Nanobody design against a bacterial DUF4878 domain-containing protein

The target is a DUF4878 domain-containing protein from Bacteria, and the sequence shown may be only one domain of it.

Target sequence: MRIDQRALIIIAITLMPFGCSSKKEIKESPAKPVAREFLQAVSQSDIDAAWNMVNPAQKKMLTIERFKAACKRLLKKVNLDQPTVQIKACTDKDGRAIAHAALVKGSKRFRIDIELWYQNENWVVHLGRDFF

Starting nanobody sequence: QVKLQQSGGGLVQPGGSLRLSCAASESSSGAQKRGWYRQAPGNQRELVATISKGGSTNYADSVKGRFTISRDNAKNTVYLQMNNLEPGDTAVYYCNLEIRISRYQADEYWGQGTQVTVSS

A model of the two together, with the target as the first chain:
């Protein structure tokens, strides 16, 4: 009789790591890596990569050239050479998220909140007035 | 742009006093908040005290009544007077300057830190 295979199936099911994502606490939004990638692209002046992450609905009124100009103004405000991107927190509710980010170099920080929307099964960056 | 120069700190016995200073290299016309934070080994940086440009103060519960934040706007300097120090106050102390740009954007500057050690 092959009882061991039935026990192996049960053991394998019970040994699956249900706790790998059950760390105490705050559930990190899937929007977080999108916010990080967006700010990394902007900080590196990779305008095409950053533009591709922008909410398509905003592109009806926003051109890539206006977007590029806004990125340049932001980077001038930031005034950091090759900063690193940090996301301190990013939570979502009802298809909207806020990423609390910073661009960091040494003892200087530029704090910036990035809004993201869930659109067409993807998280996209929603540009607010402060970006402009 | 703005550089923060910290001074003060050191070794002191329990019950002693220290005064920390943090001078900013320039003033700003924007909304401006100054603060002191501290970080003990193995801990995250925590708020100690803040002071607005208008003089409104806020303190962590652990330091209320013992610490006083003040500012001298003419010298672009913020102070932390620390009285009745306890071993639990041992940390690296950082000054901070925040310039609010908008609802979602702020420029933020930090001093390099000053060690405060409270030990018998």
């Amino acid at each position: 009789m092959r009882i061991d295979q039935r026990a192996l199936i049960i053991i394998a099911i019970t040994l699956m790591p249900f706790g790998c994502s059950s760390k105490k606490e705050i559930k990190e939004s899937p929007a977080k890596p999108v916010a990080r990638e967006f700010l990394q692209a902007v900080s590196q002046s990779d305008i095409d990569a950053a533009w591709n992450m922008v909410n398509p609905a905003q592109k009806k009124m926003l051109t890539i050239e206006r977007f590029k100009a806004a990125c340049k103004r932001l980077l001038k405000k930031v005034n950091l050479d090759q900063p690193t991107v940090q996301i301190k927190a990013c939570t979502d509710k009802d298809g909207r998220a806020i990423a609390h980010a910073a661009l960091v170099k040494g003892s200087k920080r530029f704090r910036i909140d990035i809004e993201l929307w869930y659109q067409n099964e993807n998280w996209v960056v929603h540009l607010g007035r402060d970006f402009f | 742009q703005v550089k923060l120069q910290q001074s003060g700190g050191g070794l002191v016995q329990p019950g002693g006093s220290l005064r920390l200073s943090c001078a900013a290299s320039e003033s700003s016309s924007g909304a401006q908040k100054r603060g002191w934070y501290r970080q003990a080994p193995g801990n995250q940086r925590e708020l100690v005290a803040t002071i607005s440009k208008g003089g409104s103060t806020n303190y962590a519960d652990s330091v209320k009544g013992r610490f006083t934040i003040s500012r001298d706007n003419a010298k672009n300097t913020v102070y932390l007077q620390m009285n009745n120090l306890e071993p639990g106050d041992t940390a690296v102390y950082y000054c901070n300057l925040e310039i609010r740009i908008s609802r979602y954007q702020a420029d933020e500057y930090w001093g390099q830190g000053t060690q405060v050690t409270v030990s018998s």

Structures and outcomes here are all computed, not measured: each change in binding reflects how a structure prediction model scores the interface of that variant. Residues are numbered sequentially along each chain as shown, not by an antibody scheme.

The first round makes one replacement in the binder's CDR3 loop, E98L. Against the starting design, it is predicted to give a much poorer binder. E98 forms a salt bridge with the target's R111. With leucine there, the model settles on no reliable docked arrangement, so no new contacts can be read. A likely reason is that leucine has no charge to pair with arginine. The starting design remains the best.

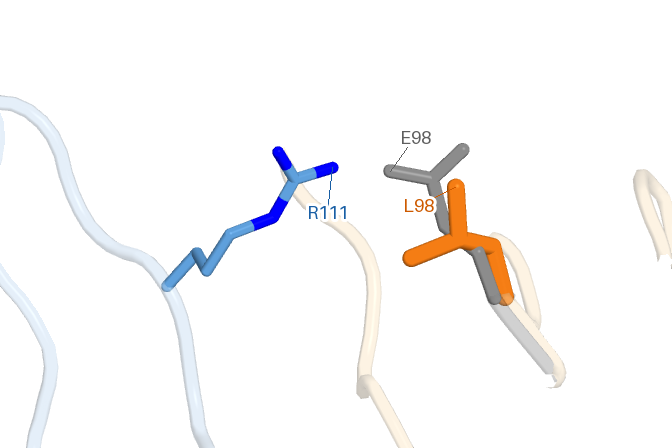
Close-up of E98L laid onto the earlier design's pose, with the old side chain gray, the new one orange and the target's R111 blue. Here and below, any dashes link polar atoms that lie close in one sampled model; only those that persist from model to model count as bonds in the text.

The second round combines E98Q, S102Q and Y104R, all in CDR3. Together they leave the binder much weaker, by the model's estimate. Before the change, E98 pairs with R111, S102 hydrogen-bonds to D130, and Y104 lies against D113 and D130 while its backbone bonds to both. Afterwards the predicted placement is too uncertain to interpret. Neutral glutamine cannot replace the charge pairing of E98, which may contribute, but the three effects cannot be separated. None is kept.

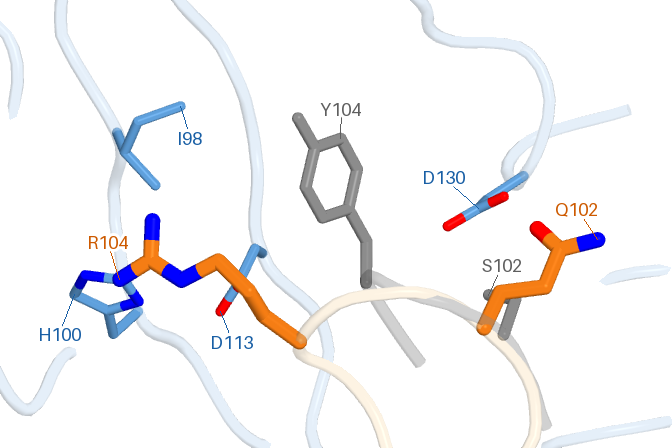
Close-up of Y104R and S102Q laid onto the earlier design's pose, with target residues I98, H100, D113 and D130.

The third round brings S102R, D107S and Y109N, again in CDR3. Predicted binding of the target deteriorates sharply. In the starting design S102 hydrogen-bonds to D130, D107 only grazes R109 and F110, and Y109 rests on K108. The variant has no dependable docked structure to compare. Asparagine lacks tyrosine's aromatic ring, so a weaker hold on K108 is one plausible cause. The best design so far is still the starting one.

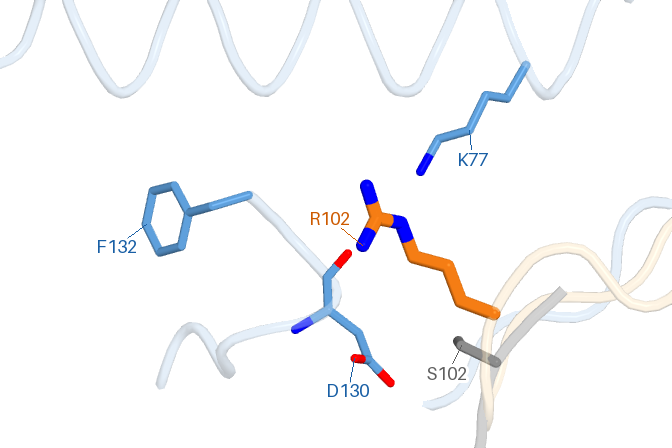
Close-up of S102R, with target residues K77, D130 and F132.

The fourth round tests S102Y, A106Q and E108D. With these made, binding to the target would probably be badly compromised. A106 pairs backbone to backbone with R111. E108 does the same with R109, and its side chain also forms salt bridges with both arginines. The model gives no trustworthy arrangement for the variant. Aspartate keeps the negative charge of E108 but is shorter, so it may reach the arginines less well. The set is dropped.

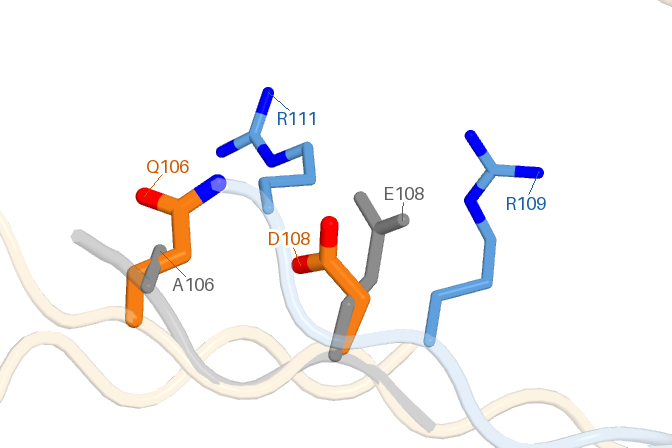
Close-up of E108D and A106Q laid onto the earlier design's pose, with target residues R109 and R111.

The fifth round replaces three more CDR3 residues: E98Y, I101P and R103K. Binding to the target is predicted to be severely impaired. E98 supplies the salt bridge to R111, I101 sits against F110, and R103 makes only slight contact with D130. What the new residues do cannot be said, because the predicted docking is unreliable. Proline restricts the backbone, so I101P may disturb the loop's shape. The starting design stays in front.

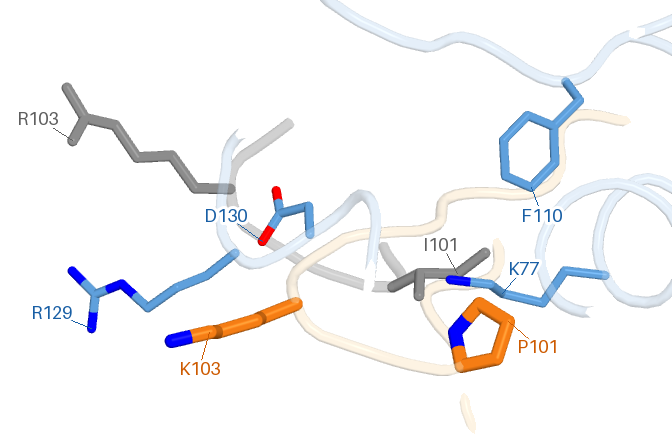
Close-up of R103K and I101P laid onto the earlier design's pose, with target residues K77, F110, R129 and D130.

The sixth round introduces R103G, Y104I and Y109F. The model expects this set to destabilize the complex with the target strongly. R103 has little contact to lose, whereas Y104 lies against D113 and D130 and Y109 covers K108. The variant's own contacts are unresolved. Isoleucine is nonpolar and so a doubtful neighbor for two acidic residues, though the round does not isolate it. Nothing is carried forward.

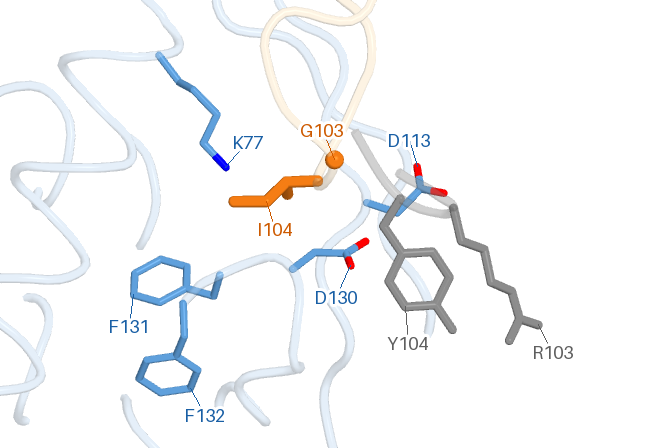
Close-up of Y104I and R103G laid onto the earlier design's pose, with target residues K77, D113, D130, F131 and F132.

The seventh round makes R100Y, A106E and E108D. Against the best design so far, the set is predicted to give a much poorer binder. On charge alone, two of these look sensible: R100 sits near the like-charged R111, and A106E adds a negative charge in the same area. Yet the model finds no docking it can stand behind. The shorter reach of aspartate at 108, where glutamate bridges R109 and R111, may be part of the problem. The starting design is retained.

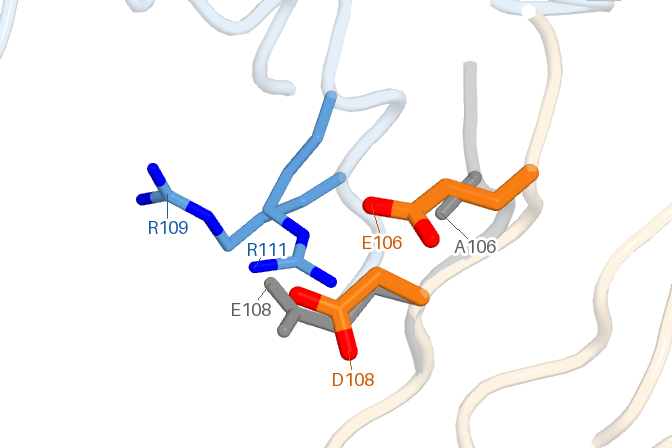
Close-up of E108D and A106E laid onto the earlier design's pose, with target residues R109 and R111.

The eighth round tries E98S, Q105L and Y109Q. The result is a far weaker binder in the model's ranking. The side chain of Q105 hydrogen-bonds to K77 and to the backbone of D130, and it also lies against F110, I112 and D130. Leucine cannot make those hydrogen bonds, though it should tolerate the nonpolar neighbors. E98S and Y109Q also remove a charge and an aromatic ring, and without a firm predicted structure the blame cannot be divided. The set is rejected.

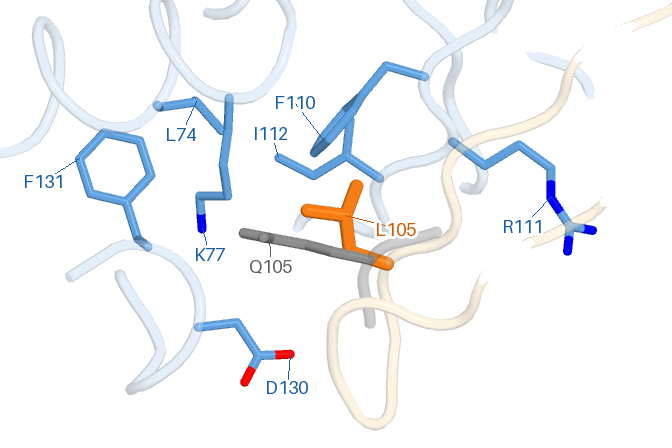
Close-up of Q105L laid onto the earlier design's pose, with target residues L74, K77, F110, R111, I112, D130 and F131.

The ninth round makes a single replacement, Y109W, near the end of CDR3. Predicted binding of the target improves. The contact is the same in kind: tyrosine rests on K108, and so does tryptophan. The gain may come from the larger aromatic surface that tryptophan offers the lysine. As this is the only change, the improvement belongs to it. The design with W109 becomes the best so far.

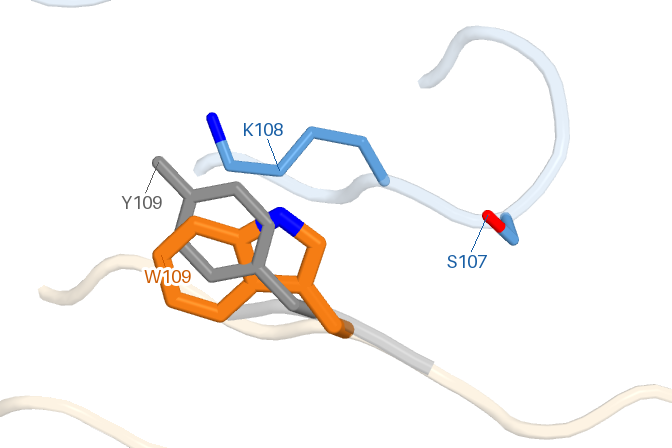
Close-up of Y109W, with target residues S107 and K108.

The tenth round builds on W109 with Y104R, Q105N and A106W. If they were made, binding to the target would probably be badly compromised. These neighbors hold the middle of the interface: the backbones of 104 and 106 pair with D113 and R111, and Q105 reaches K77, F110, I112 and D130. The new set yields no reliable docking. Asparagine keeps the amide of Q105 but is shorter, so it may fall short of those partners. W109 alone is kept.

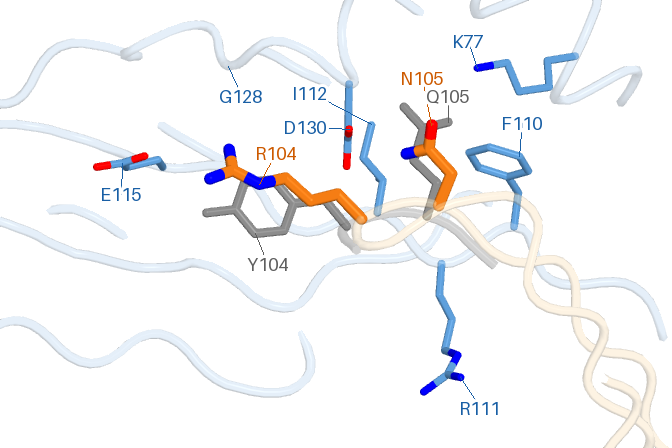
Close-up of Y104R and Q105N laid onto the earlier design's pose, with target residues K77, F110, R111, I112, E115, G128 and D130.

The eleventh round combines I101D, Y104R and A106I. Binding to the target is predicted to be impaired, and this time the contacts can be read, in a shifted pose. I101 had covered K77 and F110, while D101 only grazes K108. R104 gains a salt bridge with D130 but lies close to the like-charged K77, and its backbone now pairs with R111 instead of D113. I106 moves its backbone pairing from R111 to R109 and rests on R111. Charged aspartate is probably a poor substitute for isoleucine beside F110. The W109 design stands.

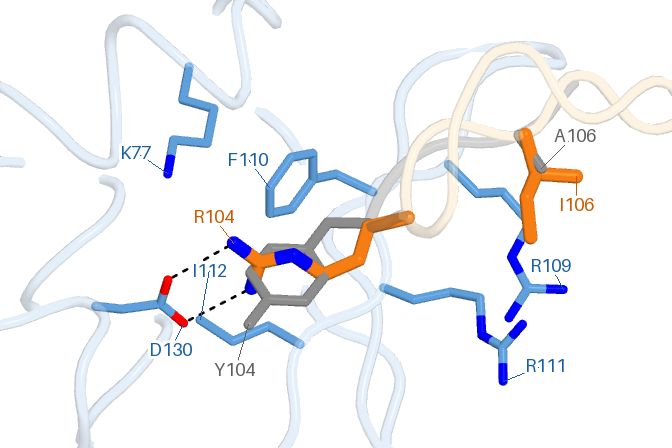
Close-up of Y104R and A106I, with the old binder laid onto the new pose and target residues K77, R109, F110, R111, I112 and D130.

The twelfth round makes D107N on its own. The model expects it to leave the complex with the target about as stable as before. D107 forms a salt bridge with K108; N107 replaces it with a hydrogen bond to the same lysine and also touches F110. Elsewhere, I101 loses its contact with K77. The new hydrogen bond may roughly offset the lost charge pairing. With no clear gain, D107 is kept for now.

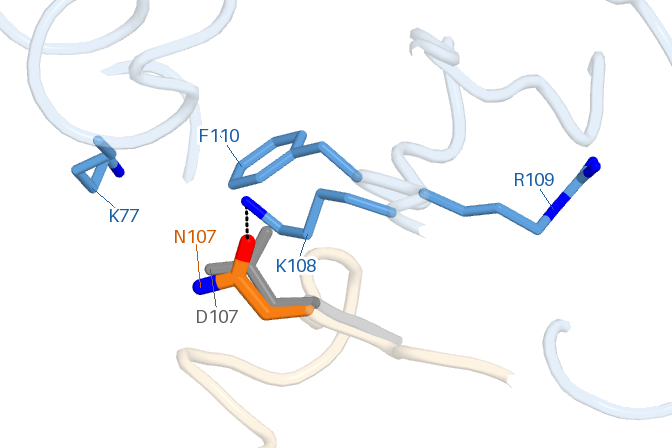
Close-up of D107N, with the old binder laid onto the new pose and target residues K77, K108, R109 and F110.

The thirteenth round tests I101W, D107M and W109H. Against the best design so far, the set is predicted to give a poorer binder. W101 touches K77 and F110 just as isoleucine did, and H109 still rests on K108. M107, however, leaves K108 for V78 and F110. Q1 picks up a contact with K108, while Y104 loses its backbone hydrogen bond to D130 and W110 no longer touches R109. Uncharged methionine cannot replace the salt bridge of D107, a possible reason for the decline. None of the three is adopted.

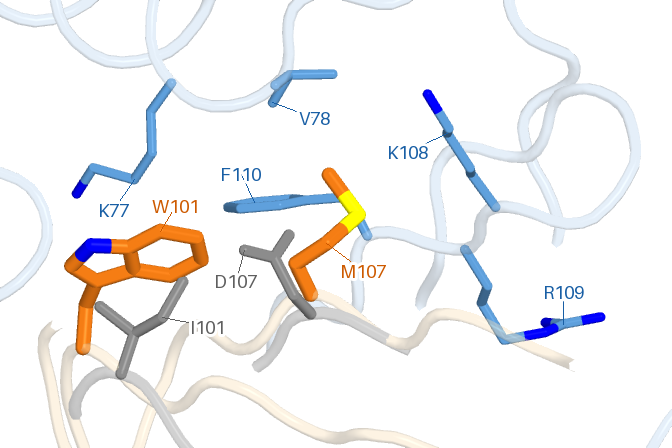
Close-up of D107M and I101W, with target residues K77, V78, K108, R109 and F110.

The fourteenth round introduces R103K, Y104T and E108T. Together they leave a much weaker binder, according to the model. R103 only skims D113 and D130, Y104 bonds to both through its backbone, and E108 lies against R109 and R111 with a salt bridge to R111. No dependable arrangement is predicted for the variant. Threonine at 108 has no negative charge to offer the arginines, which probably hurts. The W109 design remains the reference.

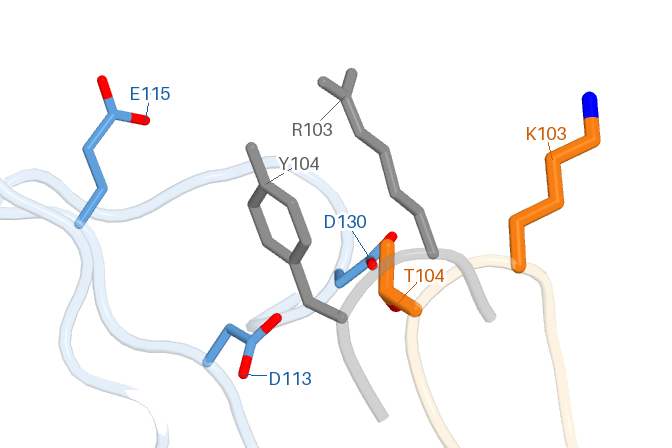
Close-up of Y104T and R103K laid onto the earlier design's pose, with target residues D113, E115 and D130.

The fifteenth round pairs Q32N, in CDR1, with Y104S and D107N in CDR3. Predicted binding of the target improves. S104 keeps the backbone bonds to D113 and D130 and adds a side-chain hydrogen bond to D130, while giving up tyrosine's contact with D113. N107 again trades a salt bridge with K108 for a hydrogen bond, and I101 again loses K77. Position 32 has no steady target contact before or after. Since D107N alone changed little, the small, polar serine is the likelier source of the gain, but Q32N and combined effects are not ruled out. All three join W109 in the new best design.

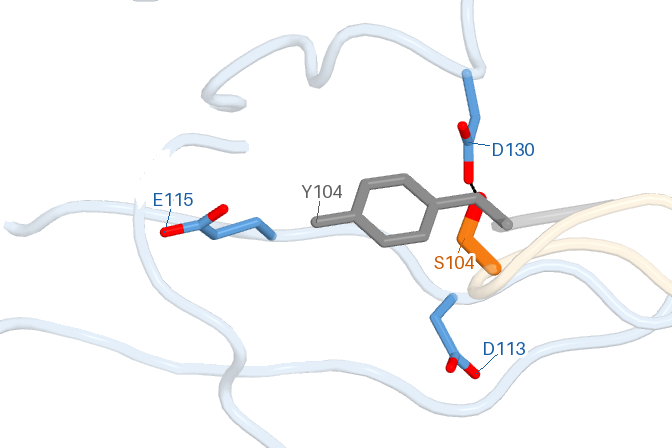
Close-up of Y104S, with target residues D113, E115 and D130.

The sixteenth round makes R100Q, S104R and E108Q. With these in place, binding to the target would probably be badly compromised. R100Q removes a positive charge near R111, which looks helpful on paper. S104R puts a long side chain where serine bonds to D130, and E108Q removes the charge that bridges R109 and R111. The model cannot place the variant with confidence. Loss of the negative charge at 108 is a plausible contributor. The set is discarded.

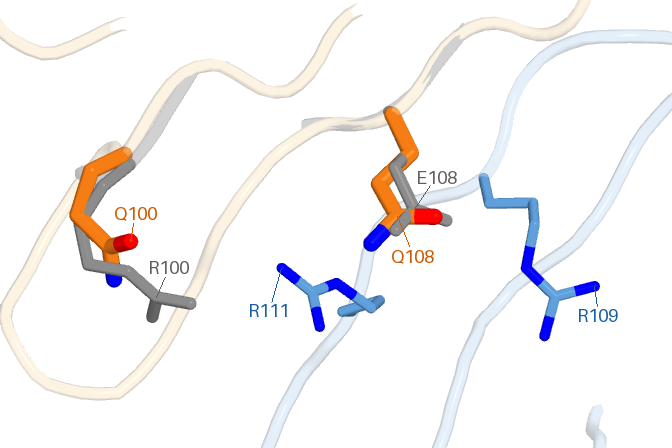
Close-up of E108Q and R100Q laid onto the earlier design's pose, with target residues R109 and R111.

The seventeenth round brings E98P, S102G and S104G. Binding to the target is predicted to be severely impaired. Both serines hydrogen-bond to D130 through their side chains, and E98 still pairs with R111. Again the variant has no clear docked structure. Glycine has no side chain to make either serine's bond, which may explain part of the loss, although E98P is also in play. The design from round fifteen is unchanged.

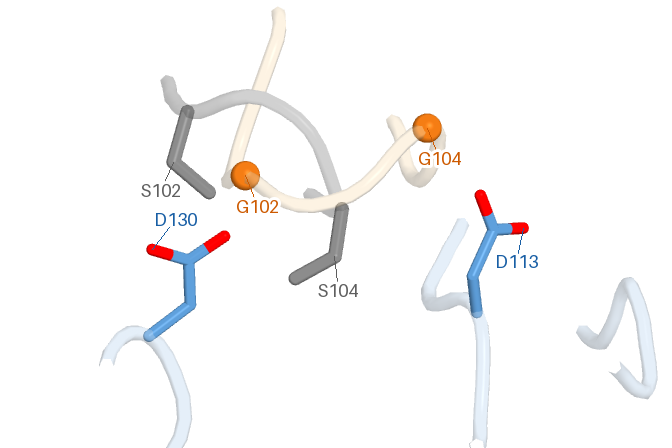
Close-up of S104G and S102G laid onto the earlier design's pose, with target residues D113 and D130.

The eighteenth round combines E98L, Q105M and A106W. The model expects this set to stabilize the complex with the target. L98 swaps the salt bridge with R111 for direct packing on it. M105 gives up the hydrogen bonds to K77 and the D130 backbone, but covers L74, F110, I112 and D130. W106 keeps its backbone pairing with R111 and adds contact with R111 and D113. R103 gains a backbone hydrogen bond to D130, R100 is no longer close to R111, and S104 keeps its bonds to D130 but packs on it less. Larger nonpolar surface may outweigh the lost polar contacts; no single replacement can claim the gain. All three are carried forward.

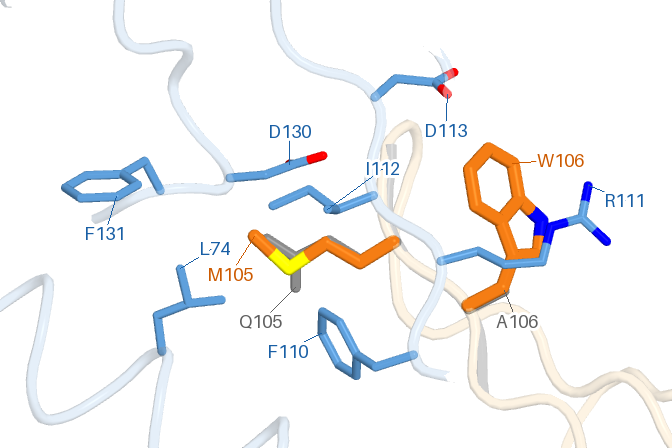
Close-up of Q105M and A106W, with target residues L74, F110, R111, I112, D113, D130 and F131.

That was the last round, and its design is the best overall, predicted to bind far better than the starting one. It carries Q32N, E98L, Y104S, Q105M, A106W, D107N and Y109W.

Final nanobody sequence: QVKLQQSGGGLVQPGGSLRLSCAASESSSGANKRGWYRQAPGNQRELVATISKGGSTNYADSVKGRFTISRDNAKNTVYLQMNNLEPGDTAVYYCNLLIRISRSMWNEWWGQGTQVTVSS

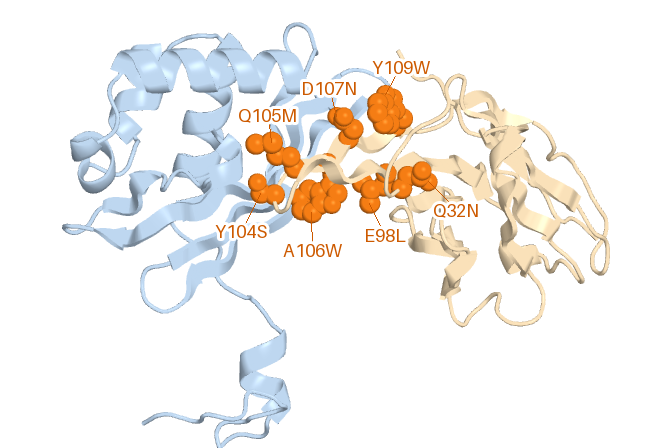
The whole final complex, target pale blue and binder pale orange, with the side chains that differ from the start as orange spheres.

What the predictions favor is a CDR3 that runs along the target's strand from S107 to D113 and also reaches D130. At 109, they favor a large aromatic side chain over K108; tryptophan is the one replacement shown to help by itself. At 108, they favor keeping glutamate for R109 and R111: aspartate, glutamine and threonine all appear only in failed sets, though never alone.

Near D130, small polar residues do best. Serine at 102 was never replaced successfully, and serine at 104 came in with a gain. Arginine at 104 failed in every set that included it, despite the acids nearby. At 105, a long, nonpolar methionine suits L74, F110 and I112, while leucine and asparagine sat in failed sets. Tryptophan at 106 can cover R111 and D113, but it failed in one combination and succeeded in another.

Position 98 depends on context: leucine failed alone in the starting design, yet it belongs to the final one alongside M105 and W106. At 107, aspartate and asparagine look interchangeable, and both engage K108. At 101, isoleucine against F110 is the safer choice, since proline, aspartate and tryptophan all came with losses. The main things to avoid are removing the charge at 108, stripping the side chains that bond to D130, and judging any replacement that was only tried in company as if it had been tested alone.